The target was an outer membrane protein beta-barrel domain-containing protein from Pasteurellaceae.

Target sequence: MKKLAFATLLGFASTAAFAAPVGQTFTGFGVGLDLTSTKYEHVKRATGVGVVVDYGIDYGNHLVGLVEGKVKLNKSKLLDRNDGAGSYAKVDEKWRANVSYLQGYRVLPDLLPYVKVGYSLTKFSGKDGETTNSGSIQRSVSETKGGFNYGFGAKYAVSSNFEVGAEYLRGRIKFDGESLNSNTFGANATYRF

Starting nanobody, numbered sequentially like the target: EVQLVESGGGVVQPGGSLRLSCAASGFTVSNYYMYWYRQAAGIERELIASIIKNNSTAYVDSVKGRFTISRDNSENTMYLQMNSLRAEDTGLYYCAKAYSKSFILYLIRNLTYMVWGQGTLVTVSS

Folding the sequences together gives this model.
């Protein structure tokens, strides 16, 4: 970031870029933060905080393509069962990384609805234990699994260098011939260079 | 068709040893989490040993140091070596295969579904 506060924007004729022409908004390198709310089947809804980077290309005719990478950094507790009689089960999502392609159509110079497809890697940690007449036994496993996700969203250019966005994604994580489905709502804010 | 067939049970004196076998067909034992359960008279089946990813093992306290779970992928068979047997080890021993290859999914879906063998009886008496 080479600059930018509101006072700095006024000093740089900051209004010069708010009416960016077709072919400039949503293009080039972007870095941002995102918030997500993910519901996997059978478990608690998980909140995510992450960093996103992307690169947008204008293909003409109002078409914009973006390649996106993002990483969720916080741990989320998905399952925490305890029966009070010596049996318990816990599952956490340790982290998630995504690579995605967004195909957008610039309906206004500052508004870009898009469809999105992507691939994720998610690290899960699971633990359970029980106590029986023969004693106690505990098991702990971590698994990193890949998944496919797809959905739609929109980006809005608040200024020439700042965008906000919202999206809805469905996901399907593969577990060796089985799948875990999910829904994600996301919001982000991106600085565009 | 997926099948598990236990063998190697019998009558043995306290302090003796037995080796149980669980021959598998219809799947590859190294691809799944596998278990040994024991059922004493009047009691529900209880997990006593498991073998999971990278041949990591877990045992219930009462059998640690006495029982060893293993598997032989060339024979598609899981074993339970039982040493220093005690009267309280008497019961019907079952091998079991997890429905899922993933422990994470097993926990999330709260599945108790497994593929079971018919069991092999172990009797420890003097």
């Amino acid at each position: 970031m080479k600059k930018l506060a509101f006072a700095t924007l006024l000093g740089f004729a900051s209004t010069a870029a708010f009416a960016a022409p077709v072919g400039q908004t949503f293009t080039g390198f972007g870095v941002g933060l995102d918030l997500t709310s993910t519901k996997y089947e059978h478990v608690k809804r998980a909140t995510g905080v992450g960093v996103v980077v992307d690169y947008g290309i204008d293909y003409g005719n109002h078409l914009v393509g973006l390649v996106e990478g993002k990483v969720k950094l916080n741990k989320s507790k998905l399952l925490d069962r305890n029966d009070g009689a010596g049996s318990y089960a816990k599952v956490d999502e340790k982290w998630r990384a995504n690579v995605s392609y967004l195909q957008g159509y610039r309906v206004l110079p500052d508004l870009l609805p898009y469809v999105k497809v992507g691939y994720s890697l998610t690290k899960f940690s699971g633990k359970d234990g029980e106590t029986t007449n023969s004693g106690s036994i505990q098991r702990s496993v971590s698994e990193t699994k890949g998944g496919f996700n797809y959905g739609f969203g929109a980006k809005y250019a608040v200024s020439s260098n700042f965008e906000v966005g919202a999206e809805y994604l469905r996901g399907r994580i593969k577990f060796d011939g089985e799948s875990l489905n999910s829904n994600t709502f996301g919001a982000n804010a991106t600085y565009r260079f | 068709e997926v099948q598990l067939v236990e063998s190697g049970g019998g009558v043995v004196q306290p302090g003796g040893s037995l080796r149980l076998s669980c021959a598998a067909s219809g799947f590859t034992v190294s691809n799944y989490y596998m278990y040994w359960y024991r059922q004493a008279a009047g009691i529900e089946r209880e997990l006593i040993a498991s073998i999971i990813k990278n041949n990591s093992t877990a045992y219930v306290d009462s059998v640690k140091g006495r029982f060893t779970i293993s598997r032989d992928n060339s024979e598609n068979t899981m074993y339970l070596q039982m040493n220093s047997l005690r009267a309280e080890d008497t019961g019907l021993y079952y091998c079991a295969k997890a429905y899922s290859k993933s422990f994470i999914l097993y926990l999330i879906r709260n599945l108790t579904y497994m593929v079971w063998g018919q069991g092999t009886l172990v009797t420890v008496s003097s």

All structures and effects on binding described here came from computational prediction, not laboratory measurement.

With binder phenylalanine 103 changed to tyrosine in the first step, predicted binding came out about equal to that of the starting design. In CDR3, Phe103 lay against target Gly126, Lys127, Asp128, Arg139 and Val141. Tyrosine kept only the Val141 packing but hydrogen-bonded to Asp128, perhaps an even trade. Phenylalanine was retained.

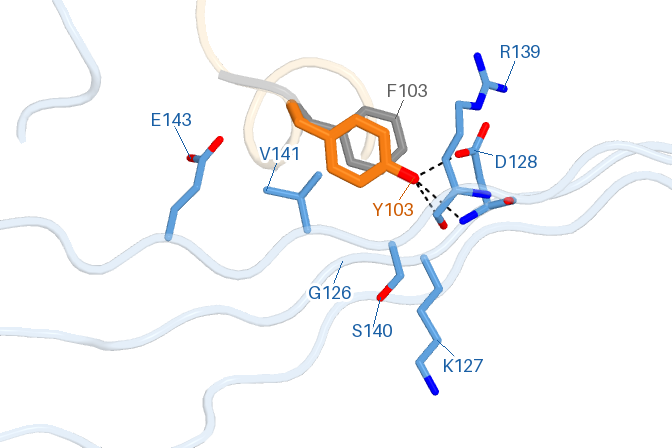
Phenylalanine 103 to tyrosine near target Asp128 and Val141, with the old side chain gray, the new one orange and target residues blue. Here and below, any dashes link polar atoms that lie close in one sampled model; the text follows the consensus of the predictions, so the two can differ.

Following substitution of isoleucine 52 to tyrosine in CDR2, the modelled complex showed improved binding. Both side chains touched target Val141, but tyrosine added a hydrogen bond to target Glu143. Pairing a hydroxyl with this acidic residue probably explained the gain, and the variant became the working design.

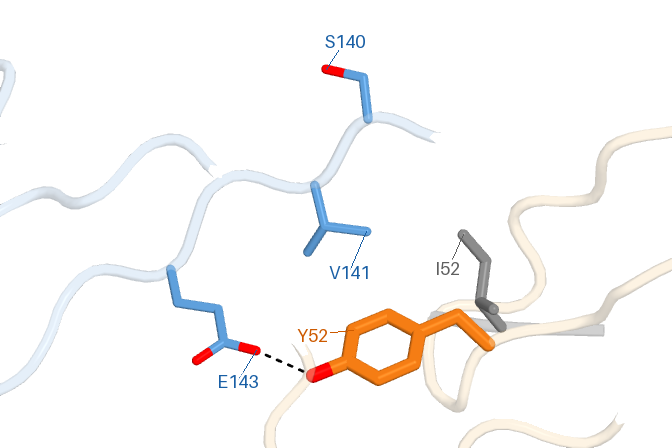
Isoleucine 52 to tyrosine, beside target Val141 and Glu143.

The isoleucine 104 to leucine substitution in CDR3 spared predicted affinity. Leucine still met target Phe124, Glu143 and Phe175, though not Ser125, while binder Ser102 and Phe103 lost their hydrogen bonds to Glu143. Similar hydrophobic bulk against the two target rings apparently sufficed. Isoleucine stayed.

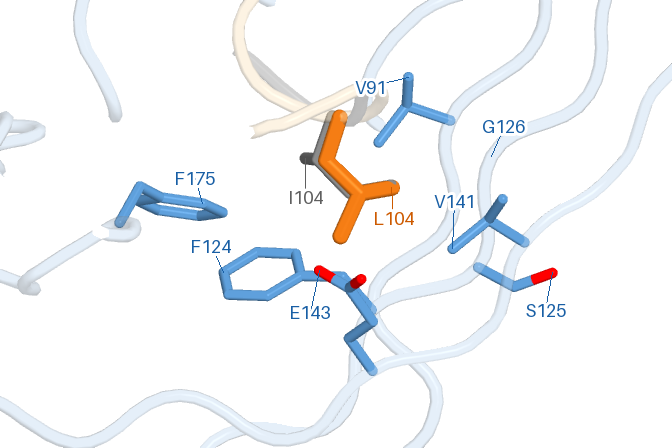
Isoleucine 104 to leucine, with target Phe124, Glu143 and Phe175.

After serine 50 was changed to arginine in CDR2, the binder showed a large loss in computed affinity relative to the working design. Serine had only grazed target Arg139. Arginine formed a salt bridge with target Asp128 and pressed against Ile137 and Arg139, but binder Tyr52 lost its contacts with target Val141 and Glu143. The long side chain may have displaced a more valuable neighbour, and it was not kept.

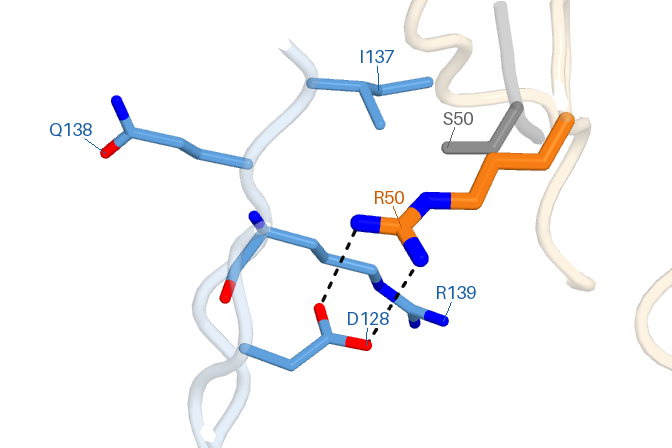
Serine 50 to arginine, near target Asp128, Ile137 and Arg139.

Bearing the leucine 107 to valine substitution in CDR3, the binder was predicted to bind with essentially unchanged strength. Valine preserved the backbone hydrogen bond to target Arg81 and the packing against Val91 and Asp128. It no longer reached target Gly126 or Lys127, suggesting that those contacts mattered little. The working design kept leucine.

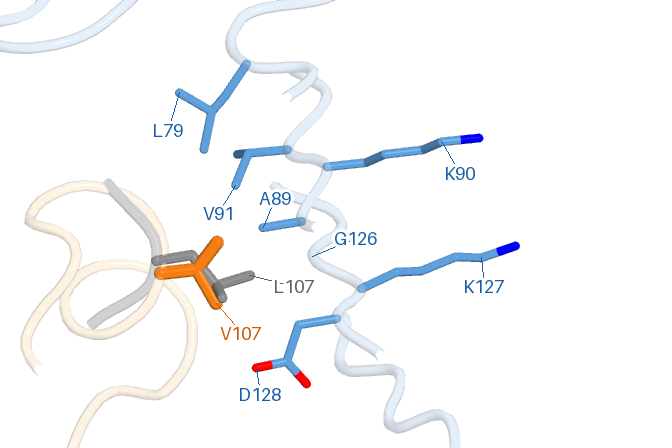
Leucine 107 to valine, beside target Val91 and Asp128.

With phenylalanine 103 changed to alanine and isoleucine 104 to tryptophan, predicted binding came out far weaker than for the working design. Alanine gave up the ring's broad contact with two target strands. Tryptophan reached target Val91 and Val141 and hydrogen-bonded to Glu143, without rescuing the pair. The missing ring was a plausible cause, but this step did not separate the substitutions, and both were dropped.

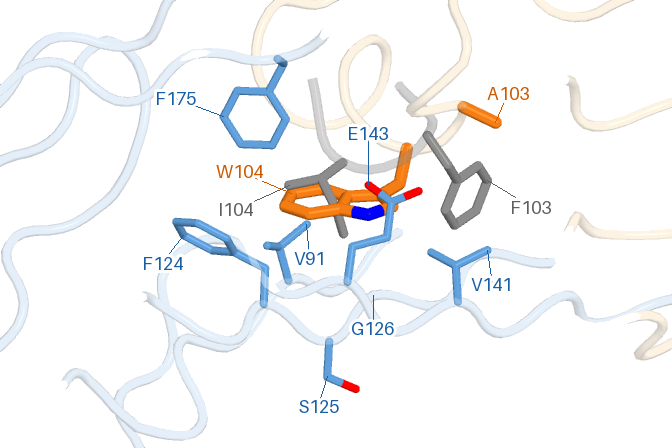
Phenylalanine 103 to alanine and isoleucine 104 to tryptophan, near target Phe124, Val141 and Glu143.

Following substitution of lysine 53 to asparagine in CDR2, the modelled complex showed impaired binding. Lysine had formed a salt bridge with target Asp176, despite the nearby positive charge of target Lys145. Asparagine made no lasting contact, and binder Tyr52 also lost its hydrogen bond to target Glu143. Lysine's attraction seemed to outweigh its repulsion, and it was retained.

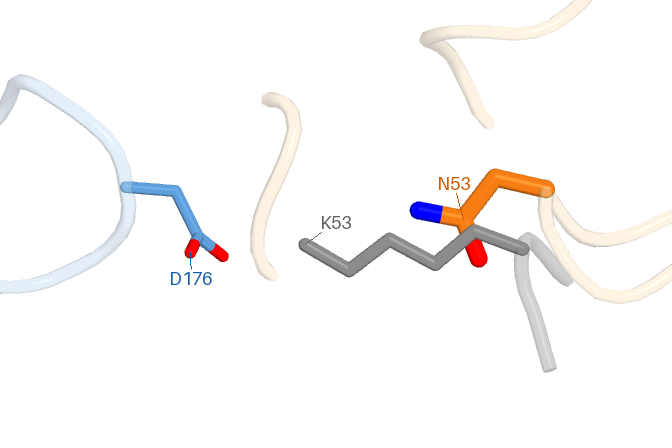
Lysine 53 to asparagine, with target Asp176.

The paired substitutions isoleucine 104 to leucine and arginine 109 to serine compromised predicted affinity. In CDR3, Arg109 had formed salt bridges with target Glu41 and Glu178 and a hydrogen bond to the Ser179 backbone, none of which serine maintained. Because Leu104 alone had been tolerated, the loss of arginine was the likelier cause. Neither was carried forward.

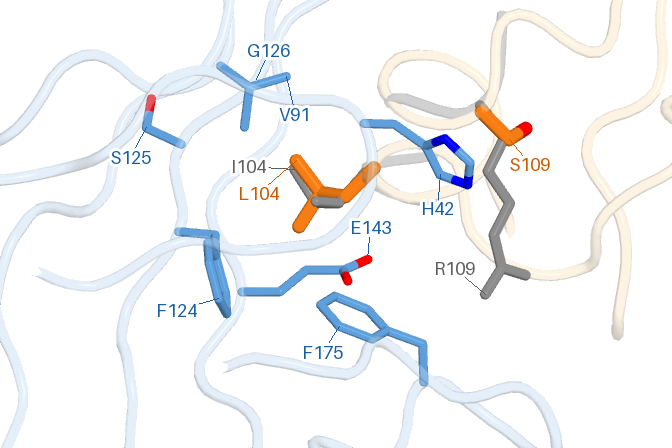
Isoleucine 104 to leucine and arginine 109 to serine, with target His42, Phe124 and Phe175.

After phenylalanine 103 was changed to lysine and isoleucine 104 to histidine, the binder showed a large loss in expected affinity. Lysine paired with target Asp128 but sat near the like charge of Arg139 and kept little of the ring's packing. Histidine hydrogen-bonded to target Glu143 and the Gly126 and Val141 backbones, while losing Phe175. Polar contacts appeared to be a poor replacement for hydrophobic ones here, and the pair was discarded.

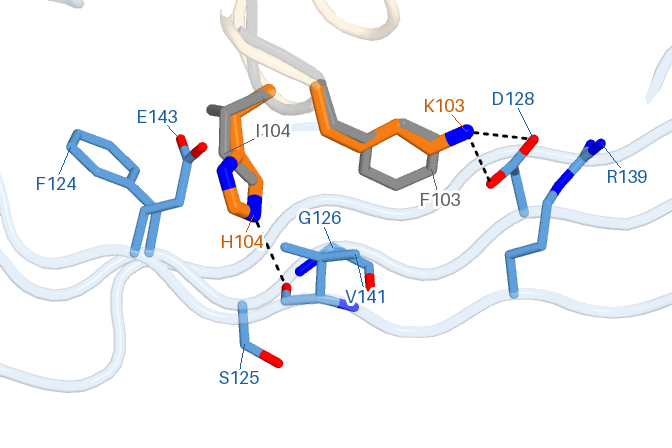
Phenylalanine 103 to lysine and isoleucine 104 to histidine, near target Asp128, Arg139 and Glu143.

Bearing the serine 102 to leucine substitution in CDR3, the binder was predicted to bind far less strongly. Serine's hydrogen bond to target Glu143 disappeared, and leucine extended from Phe175 onto Asp176 and Glu178. Those two acidic residues lost their links to binder Lys53 and Ser100, respectively, suggesting that the added bulk disrupted a polar network. Serine remained.

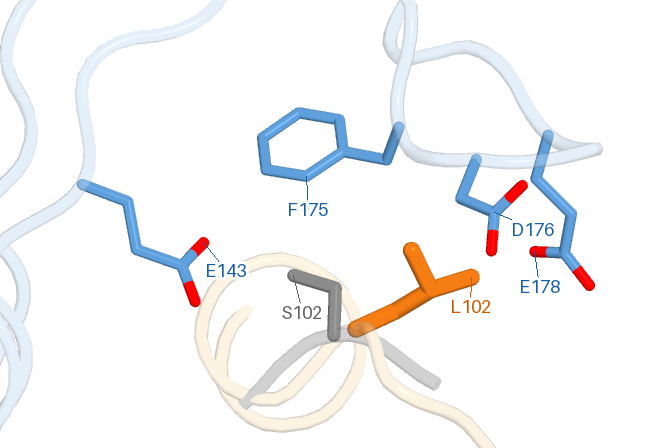
Serine 102 to leucine, among target Glu143, Phe175, Asp176 and Glu178.

With isoleucine 104 changed to aspartate and tyrosine 106 to histidine, computed binding came out weaker than for the working design. Aspartate gained a hydrogen bond to the target Gly126 backbone, but lost Phe175 and placed a negative charge beside Glu143. At CDR3 position 106, a marginal contact with target Asp128 vanished. Repulsion and reduced packing could explain the result, although neither substitution was tested alone. Both were set aside.

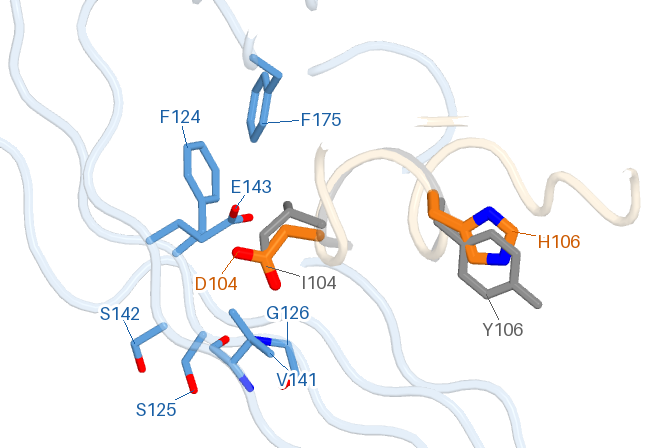
Isoleucine 104 to aspartate and tyrosine 106 to histidine, with target Gly126, Glu143 and Phe175.

Following substitution of tyrosine 33 to phenylalanine in CDR1 and isoleucine 108 to leucine in CDR3, the modelled complex showed about the same binding. Either ring rested on target Arg139, and leucine kept target Val43 and Val91 while losing Leu180. These conservative changes seemed to preserve enough packing, but the working design stayed as it was.

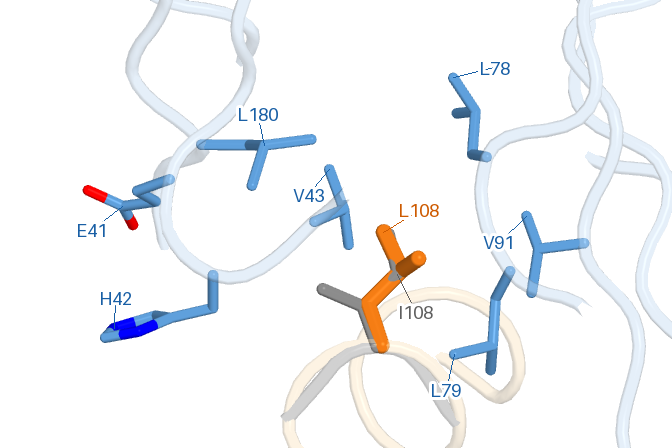
Isoleucine 108 to leucine, near target Val43, Val91 and Leu180.

The tyrosine 106 to asparagine substitution boosted predicted affinity. Tyrosine had scarcely reached target Asp128, asparagine had no consistent target partner, and no new interaction appeared elsewhere. The contacts therefore did not explain the gain. Asn106 entered the working design.

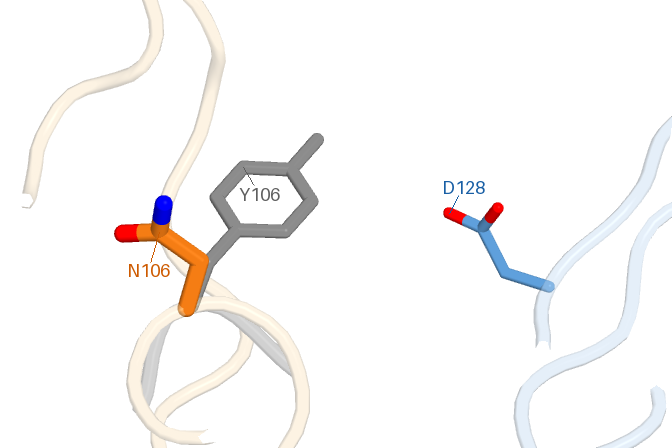
Tyrosine 106 to asparagine, with target Asp128.

After asparagine 55 was changed to glycine in CDR2, the binder showed near parity in computed affinity with the working design. Neither residue engaged the target steadily, consistent with a position outside the interface. Asparagine was kept.

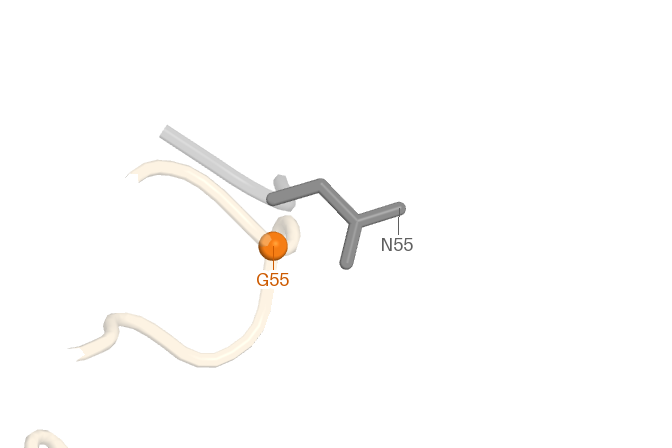
Asparagine 55 to glycine, with no target residue close enough to draw.

Bearing the substitutions tyrosine 33 to leucine and asparagine 106 to isoleucine, the binder was predicted to bind more strongly. Leu33 largely withdrew from target Arg139, and position 106 still had no stable contact. In the binder framework, however, Glu46 regained a hydrogen bond to the target Ser134 backbone, while Leu47 and Val60 reached target Glu130 and Ile137, respectively. The benefit may have been indirect and could not be assigned to either substitution. Both joined the working design.

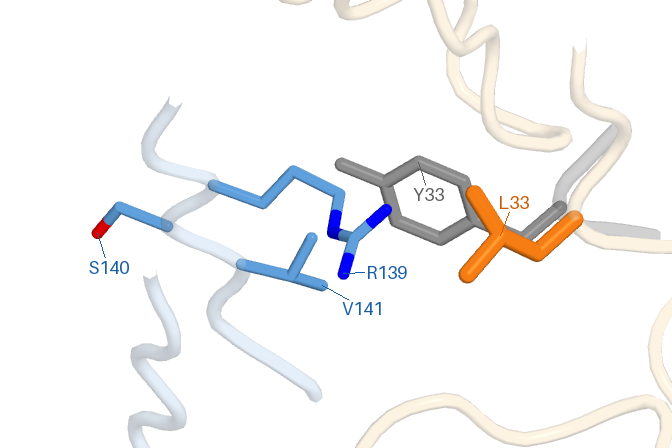
Tyrosine 33 to leucine, beside target Arg139 and Val141.

With tyrosine 52 changed to arginine and leucine 107 to methionine, predicted binding came out far weaker. Arginine exchanged the hydrogen bond to target Glu143 for one to the Ser140 backbone, and binder Lys53 lost its salt bridge with target Asp176. Methionine kept most of leucine's contacts, trading target Lys127 for Ala89. Disruption around CDR2 was a plausible but unisolated cause, and neither substitution was adopted.

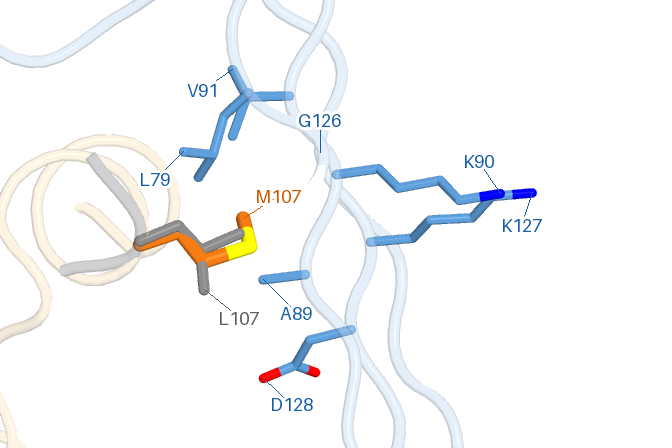
Leucine 107 to methionine, near target Ala89, Val91 and Lys127.

Following substitution of valine 29 to isoleucine in CDR1 and tyrosine 52 to phenylalanine, the modelled complex showed impaired binding. Position 29 had no persistent target contact in either form. Phe52 touched target Arg139 and Val141 but lacked the hydroxyl that had bonded to Glu143. This again suggested that the bond mattered, though an effect of Ile29 could not be excluded. The working design was unchanged.

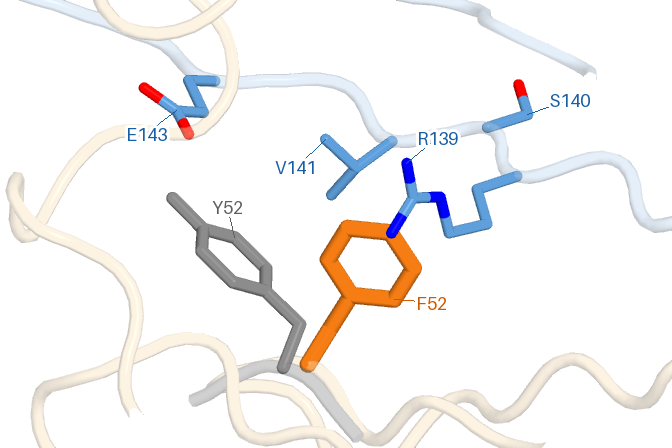
Tyrosine 52 to phenylalanine, with target Arg139, Val141 and Glu143.

The phenylalanine 103 to glutamate substitution compromised predicted affinity. Of the ring's packing partners, only target Val141 remained. Glutamate made a backbone hydrogen bond to target Glu143 but brought a like charge close to it, and binder Tyr52 lost its bond to the same residue. Lost packing and repulsion probably both contributed, and phenylalanine stayed.

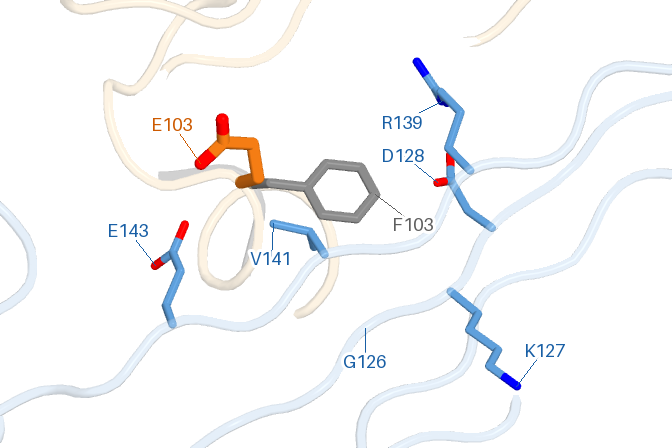
Phenylalanine 103 to glutamate, near target Val141 and Glu143.

The best design overall carried tyrosine 33 to leucine, isoleucine 52 to tyrosine and tyrosine 106 to isoleucine. It was predicted to bind far better than the starting design, with a confidently modelled interface.

Final sequence: EVQLVESGGGVVQPGGSLRLSCAASGFTVSNYLMYWYRQAAGIERELIASIYKNNSTAYVDSVKGRFTISRDNSENTMYLQMNSLRAEDTGLYYCAKAYSKSFILILIRNLTYMVWGQGTLVTVSS

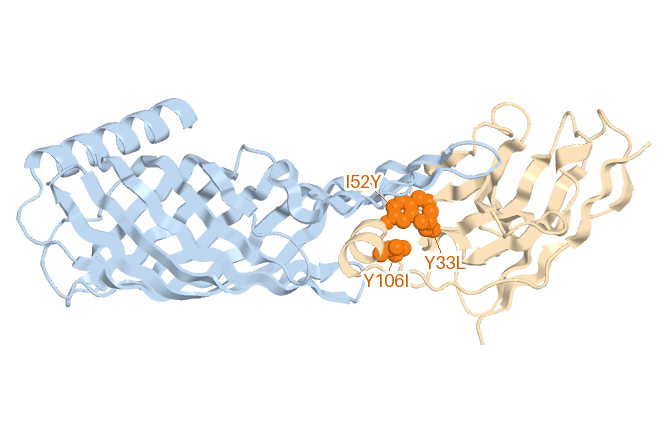
The final complex, with the target pale blue, the binder pale orange and side chains that differ from the start as orange spheres.

The predictions favored a binder whose CDR3 covered the target strands with hydrophobic side chains: an aromatic ring at 103, and aliphatic residues at 104, 105, 107 and 108 against target Val43, Val91, Phe124 and Phe175. Around this patch they favored partners for the target's acidic residues, namely binder Tyr52 for Glu143, Lys53 for Asp176, and Arg109 for Glu41 and Glu178, with a small polar residue at 102. Binder framework residues 38, 46, 47, 58 and 60 to 62 held the target stretch from Glu130 to Arg139, although they were never varied.

Conservative substitutions at binder positions 103, 104, 107 and 108 were tolerated. The predictions disfavored bulky residues at 50 and 102, variants with charge at 103 or 104, and removal of the Tyr52 hydroxyl or the positive charges at 53 and 109. New salt bridges did not improve predicted binding when they came at the expense of existing packing and hydrogen bonds.